Side-chain replacements in a minibinder for a rosid SKP1-like protein

The target is an SKP1-like protein from rosids: MATSRKVTLLSSDGESFEVEQSVAVESITIKDSIEEGGAGNAIPVPNVNSKILAKVIEYCKKHVESAKAEDRVDDEDLVAWDADFVEVDWATLFDLILAANFLNIKSLLDLTCQTVADMIKRMTPEEQRKTFSIRNDFTPEEEEEVRRENQWAFE

The starting binder has 66 residues: MSVKEELEDAKIGYERFMRWFEEEKKRLEEEGEDSEWKIEALEHMEEAVVKVLKKDIKELEEELKQ

The two are predicted to dock like this:
């Protein structure tokens, strides 16, 4: 019962979001806050700004709605939706990883971490240098040592 | 690009990521106690990346042996 009960989430930059409780409790962190202080009070979400919190809520809404679809369970549609959801730049993806961990939303954490992993696998060395802004990158000697090790393994 | 060259690039890419990860983790530790949740997130990311990259390297090594 109480499928229409709402909670108010307060982002780190002070924006309020009114969210159905069934969606909010996809975050174990928020679920614990509700159980401690009740759903009648605004729940602060420190460390997650309004831009990122909006995206997290969007994700949770979609997944809760998909779980309720008794007549049609279309895993392909949800997979496609997730793929579109993570079509974001590196900075946003990293912020989503931080938020998913802070809010303890395992499915979002797994999705975003896998997305980063796939992104890094596809990067060229130049893209890696640019993306990571590495100040202590390999010296030419270190790169040659890695290549030499590989050659010895196959000669 | 040959399989051998792809393997070399993949290994260098793996080591580049690990160097970045250790430096980023060090930077977060220097921010103090308020950074622990960020380090946790970074470690989850590292686990996923290492799994994907090591699998890629293993597949390239097997292909080269044929």
């Amino acid at each position: 019962m109480a499928t229409s009960r709402k909670v108010t989430l307060l982002s780190s930059d002070g924006e309020s979001f009114e969210v159905e409780q069934s969606v909010a409790v996809e975050s174990i962190t928020i679920k614990d806050s509700i159980e401690e202080g009740g759903a009648g009070n605004a729940i602060p979400v420190p460390n997650v700004n309004s831009k990122i919190l909006a995206k997290v809520i969007e994700y949770c809404k979609k997944h809760v709605e998909s779980a309720k679809a008794e007549d049609r369970v279309d895993d392909e549609d949800l997979v496609a939706w997730d793929a579109d959801f993570v079509e974001v730049d590196w900075a946003t993806l990293f912020d989503l990883i931080l938020a998913a961990n802070f809010l303890n939303i395992k499915s979002l954490l797994d999705l975003t971490c896998q997305t980063v992993a796939d992104m890094i696998k596809r990067m060229t060395p130049e893209e890696q240098r640019k993306t990571f802004s590495i100040r202590n990158d390999f010296t030419p000697e270190e790169e040659e040592e890695v290549r030499r090790e590989n050659q010895w393994a196959f000669e | 690009m040959s399989v051998k060259e792809e393997l070399e690039d993949a290994k260098i890419g793996y080591e580049r990521f690990m160097r970045w990860f250790e430096e980023e983790k060090k930077r977060l530790e220097e921010e103090g106690e308020d950074s622990e949740w960020k380090i946790e997130a970074l470690e989850h990311m590292e686990e996923a990346v290492v799994k994907v990259l090591k699998k890629d390297i293993k597949e390239l090594e097997e292909e080269l042996k044929q």

Binder helix 2 lies along a largely hydrophobic surface that includes target Phe94, Leu98, Ala117 and Ile120. Helix 1 meets a more polar region, from target Gln128 to Arg147. All structures here are models, and every statement about binding is predicted from them rather than measured. Each mutant is compared with the parent sequence, the best design so far.

The first mutant changes Lys4 to Glu, Leu53 to Phe and Glu61 to Lys, and predicted binding is essentially unchanged. Phe53 meets target Ile120 and Lys121 just as leucine does, while the reversed charges make little or no contact.

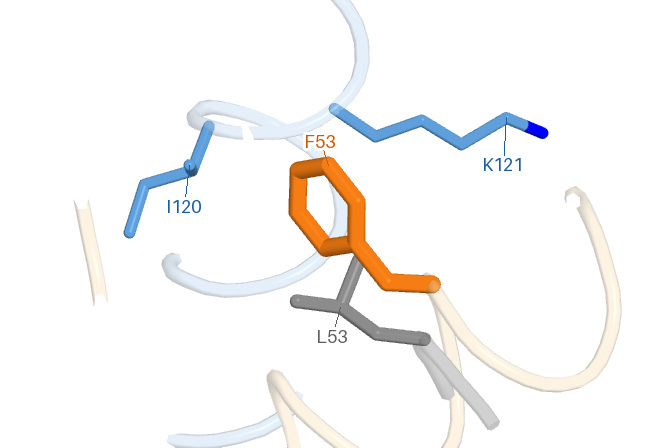
Leu53 to Phe beside target Ile120 and Lys121, with the old side chain gray, the new one orange and target residues blue. Throughout, dashed lines are the polar contacts of just the one model drawn; the text counts only contacts that most of the models share.

With Arg16 to Trp and Trp37 to Tyr, computed binding goes down. Trp16 rests on target Arg129 but gives up arginine's hydrogen bond to target Gln128 and salt bridges to Asp137 and Glu143. Tyr37 keeps target Asn47 but loses Leu98, Asn101 and Phe102. Either replacement could be responsible.

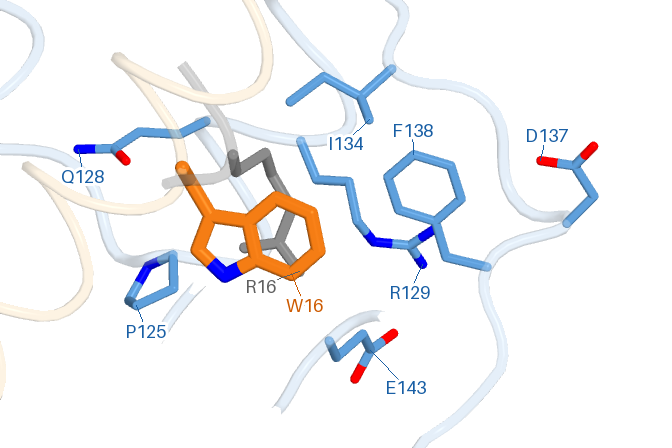
Arg16 to Trp among target Gln128, Arg129, Asp137 and Glu143.

Changing Val49 to Leu and Asp56 to Tyr improves predicted binding. Leu49 leaves target Val116 but stays against Ala117 and Ile120, where its extra carbon may fill space better. Tyr56, like aspartate, touches target Lys121, and its ring may cover more of that aliphatic chain. Neither effect is isolated, and both replacements enter the parent sequence.

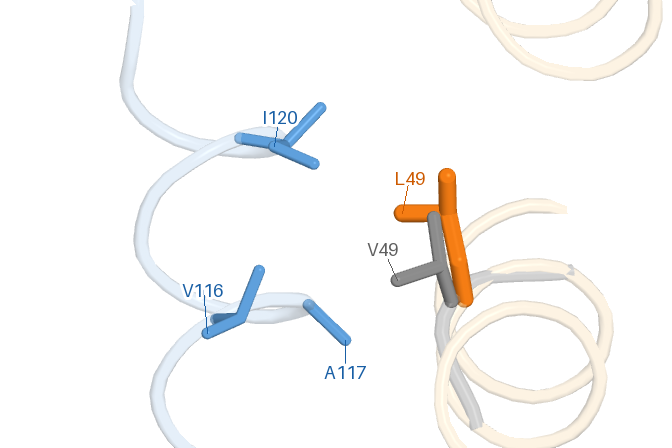
Val49 to Leu against target Val116, Ala117 and Ile120.

Glu8 to Tyr, Ile12 to Asp and Trp37 to Leu are together expected to reduce affinity. Tyr8 forfeits a salt bridge to target Arg147, and Asp12 loses isoleucine's packing against target Phe138, Val146 and Arg147. The smaller Leu37 reaches only target Phe102, so several losses probably add up.

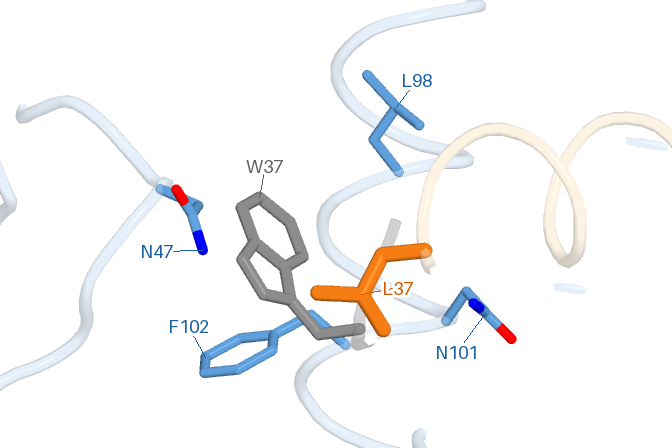
Trp37 to Leu near target Asn47, Leu98, Asn101 and Phe102.

Ile12 to Ser with Tyr14 to Phe sends computed binding sharply down. Phe14 gains contact with target Asn150, Ala153 and Phe154, but the small, polar Ser12 makes no lasting contact. Uncovering the patch around target Phe138 and Val146 is a plausible cost in this parent sequence.

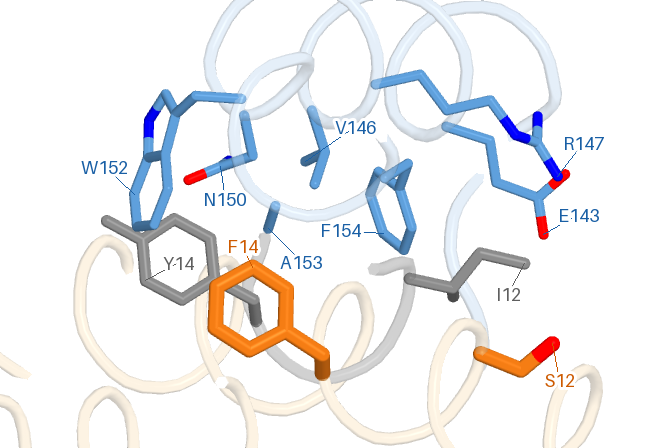
Ile12 to Ser and Tyr14 to Phe near target Val146, Arg147 and Phe154.

Predicted binding is greatly reduced by Leu7 to Phe, Glu23 to Lys and Tyr56 to Ile. The original residues touch target Phe154, Asn136 and Lys121, respectively, with Glu23 also forming a hydrogen bond. The mutant cannot be placed reliably on the target, so its contacts offer no explanation.

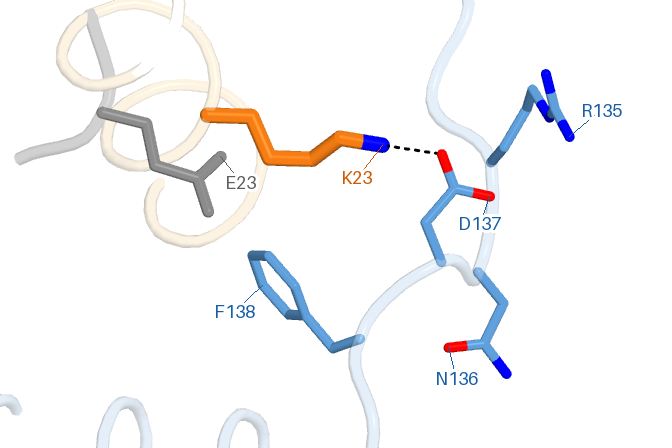
Glu23 to Lys near target Arg135 and Asn136.

When Lys4 changes to Gln, Asp9 to Phe and Ala48 to Met, computed binding falls. Phe9 extends from target Pro125 to Thr124 and Gln128, and Met48 from target Cys113 to Asp110. Meanwhile, binder Trp37 loses its backbone hydrogen bond to target Asn101, suggesting that added bulk disturbs the fit elsewhere.

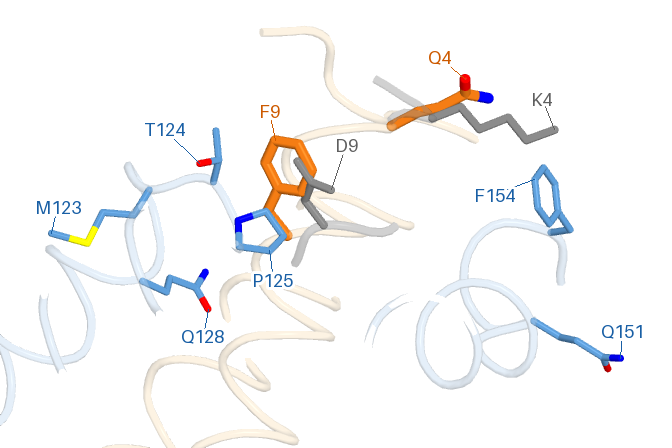
Asp9 to Phe and Lys4 to Gln with target Thr124, Pro125 and Gln151.

Pairing Tyr14 to Phe with Arg16 to Trp is expected to reduce affinity substantially. Phe14 reaches target Ala153 and Phe154, and Trp16 lies against target Arg129, Ile134 and Phe138. This packing apparently cannot repay the loss of arginine's hydrogen bond and salt bridges.

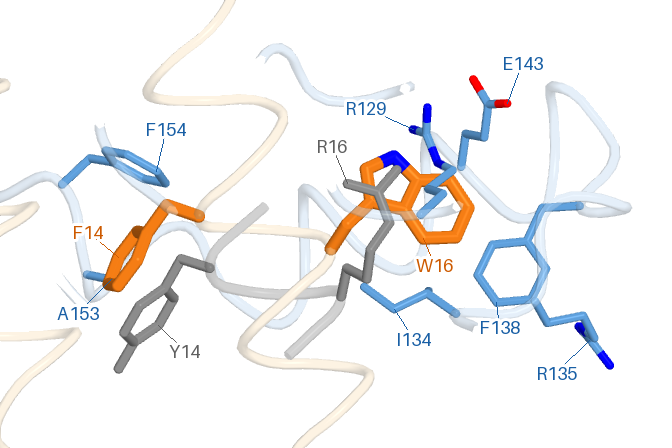
Arg16 to Trp and Tyr14 to Phe with target Arg129, Phe138 and Phe154.

Lys11 to Arg with Arg16 to Trp also lowers computed binding steeply. Arg11 loses lysine's contact with target Asn150, and the polar bonds at position 16 disappear again. The shared tryptophan is the likeliest cause, although it is not tested alone.

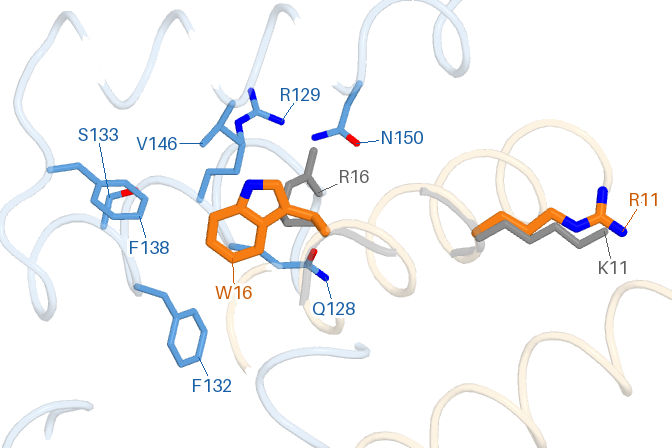
Arg16 to Trp and Lys11 to Arg near target Arg129, Phe138 and Asn150, with the old binder overlaid on the new pose.

With Arg19 to Lys, Leu28 to Tyr and Trp37 to Tyr, computed binding goes up. Lys19 keeps the hydrogen bond to the backbone of target Asn136 but loses the Glu142 salt bridge, and Tyr28 only grazes target Phe94. Tyr37 this time preserves tryptophan's contacts, while binder Trp20 gains packing and a backbone hydrogen bond with target Phe132. The binder may sit better overall, though no single replacement can be credited. All three join the parent sequence.

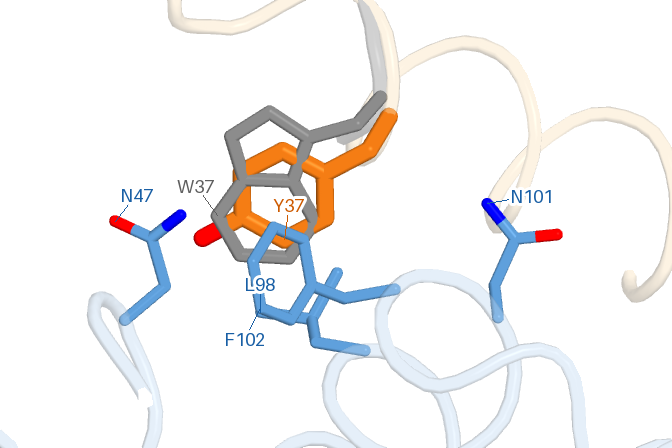
Trp37 to Tyr among target Asn47, Leu98, Asn101 and Phe102.

Arg16 to Trp, Leu53 to Met and Lys54 to Arg leave predicted binding about the same. Met53 stays on target Lys121, and Arg54 loses target Phe154. Trp16 now meets target Phe132 and Asn150 as well as Arg129 and Phe138, which may offset its missing polar bonds.

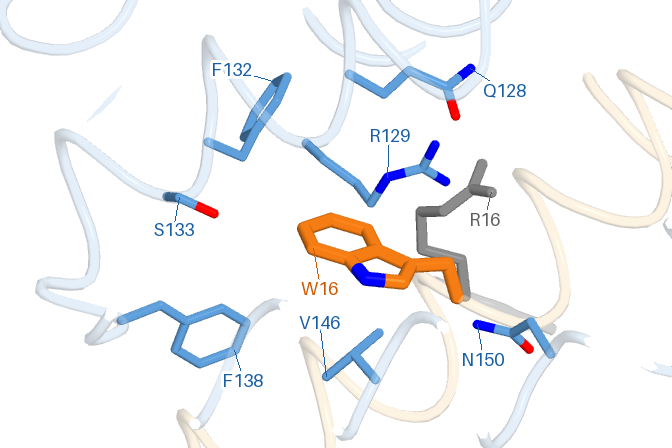
Arg16 to Trp near target Arg129, Phe132 and Phe138, with the old binder overlaid on the new pose.

Computed binding holds steady with Lys11 to Arg, Val50 to Thr and Lys54 to Arg. Position 11 trades packing on target Trp152 for a hydrogen bond to Asn150, perhaps an even exchange. Neither Thr50 nor Arg54 touches the target consistently.

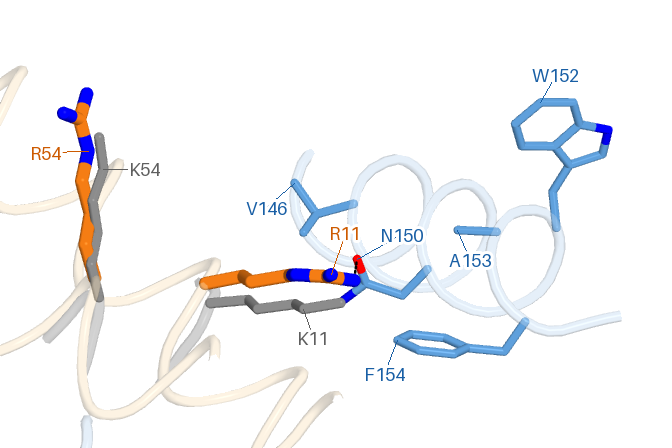
Lys11 to Arg and Lys54 to Arg near target Asn150, Trp152 and Phe154.

Tyr14 to Phe with Val52 to Thr has little expected effect on affinity. Phe14 loses target Trp152. Thr52, similar in shape to valine, stays on target Ala117 and exchanges contact with Lys121 for a hydrogen bond to Gln114, which may compensate for its polarity.

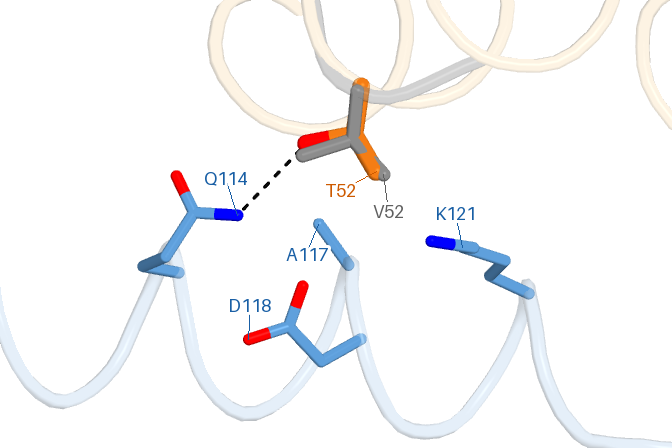
Val52 to Thr beside target Gln114, Ala117 and Lys121.

After Lys54 to Arg and Glu61 to Lys, predicted binding is effectively unchanged. Lys61 gains a hydrogen bond to the backbone of target Phe154, while Arg54 only brushes that residue. This end of the target may be too mobile to reward new contacts.

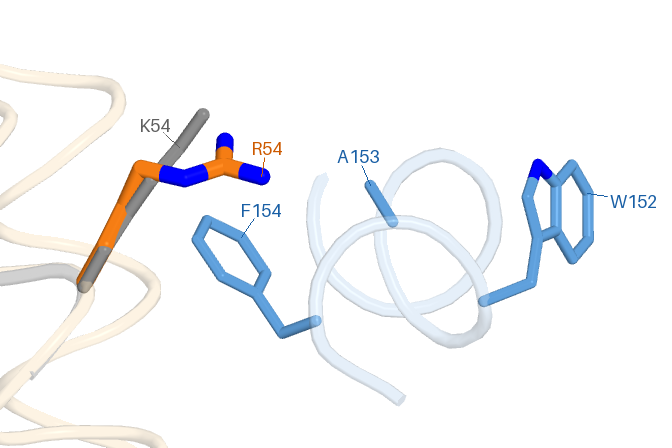
Lys54 to Arg near target Trp152, Ala153 and Phe154.

The mutant with Ile12 to Ser, Glu15 to Leu and Lys54 to Arg roughly matches the parent sequence in computed binding. Serine again surrenders isoleucine's packing, but Leu15 now covers target Val146 and Arg147 and may stand in for it.

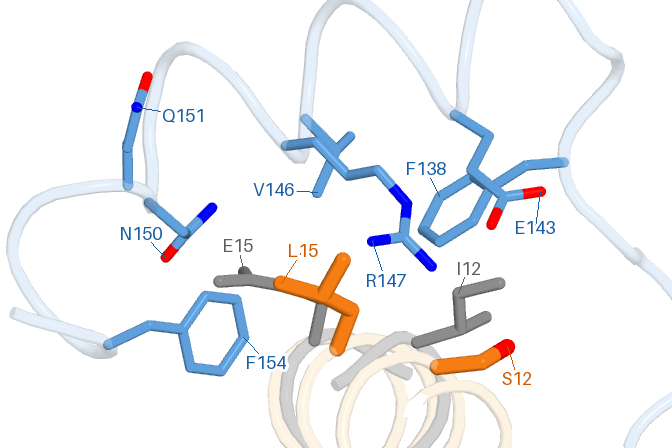
Glu15 to Leu and Ile12 to Ser near target Phe138, Val146 and Arg147.

Tyr56 to Trp with Ile57 to Ala reduces predicted binding. The positions still touch target Lys121 and Trp152, respectively, but binder Leu53 loses its contact with that lysine. The larger ring may crowd its neighbor, or alanine may bury too little surface.

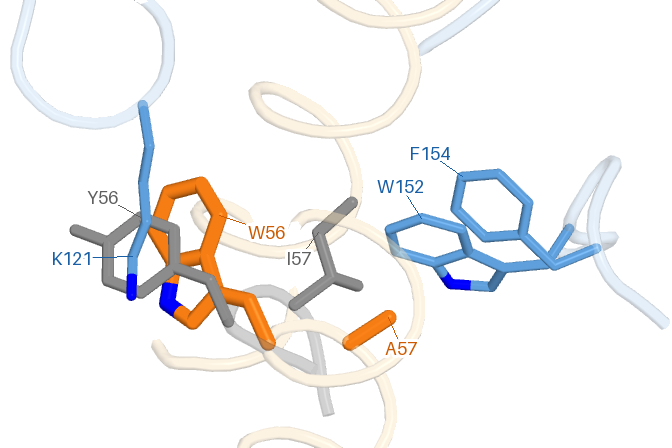
Tyr56 to Trp and Ile57 to Ala with target Lys121, Trp152 and Phe154.

Ile12 to Ser, Arg16 to Trp and Leu53 to Met leave computed binding about level. Ser12 makes only a glancing contact, Met53 keeps target Lys121, and Trp16 meets target Arg129 and Phe132. The contacts do not fully explain this tolerance, since no Leu15 is present to replace the lost packing.

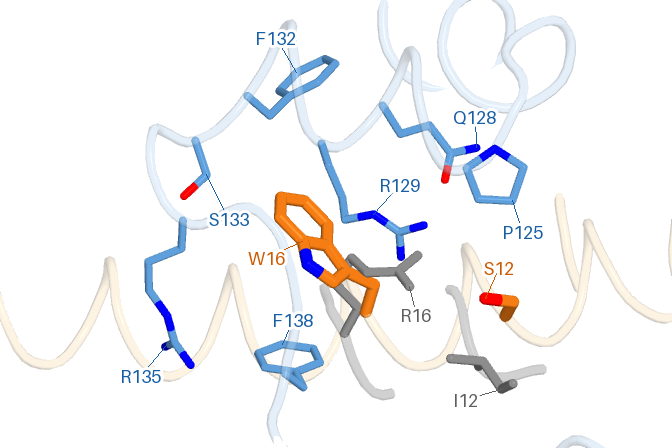
Arg16 to Trp and Ile12 to Ser near target Arg129, Phe132 and Phe138.

The best design by predicted binding carries Arg19 to Lys, Leu28 to Tyr, Trp37 to Tyr, Val49 to Leu and Asp56 to Tyr: MSVKEELEDAKIGYERFMKWFEEEKKRYEEEGEDSEYKIEALEHMEEALVKVLKKYIKELEEELKQ

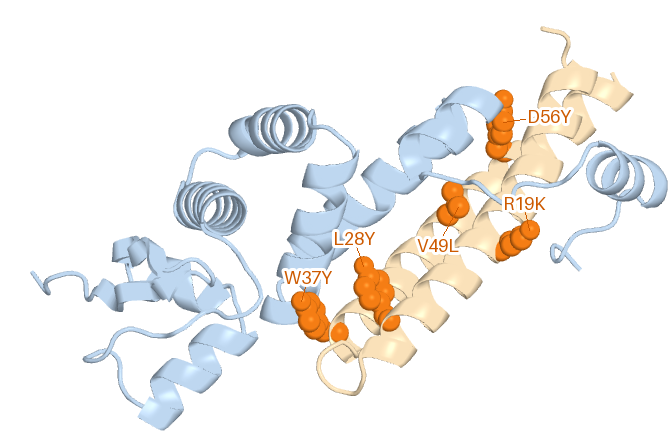
The final complex, with the target pale blue, the binder pale orange and side chains that differ from the start as orange spheres.

The predictions favor a hydrophobic center on the binder. Phe17, Trp20 and Met45, which are never varied, cover target Trp90, Phe94, Ile120 and Phe132. Along helix 2, the preferred design has an aromatic residue at 37 against target Leu98 and Phe102, and Leu49 paired with Tyr56 over target Ala117, Ile120 and Lys121. On helix 1, it has Lys19 bonded to the backbone of target Asn136, a replacement favored jointly with Tyr28 and Tyr37.

A hydrophobic residue at binder position 12 and arginine at 16, facing target Gln128 and Asp137, are the safer choices: mutants lacking them lose predicted binding in the earlier parent sequences and only break even in the last. The predictions also discourage enlarging positions 9 and 48 together, or pairing Trp56 with Ala57, and they show little reward for new hydrogen bonds to the target's C-terminal tail.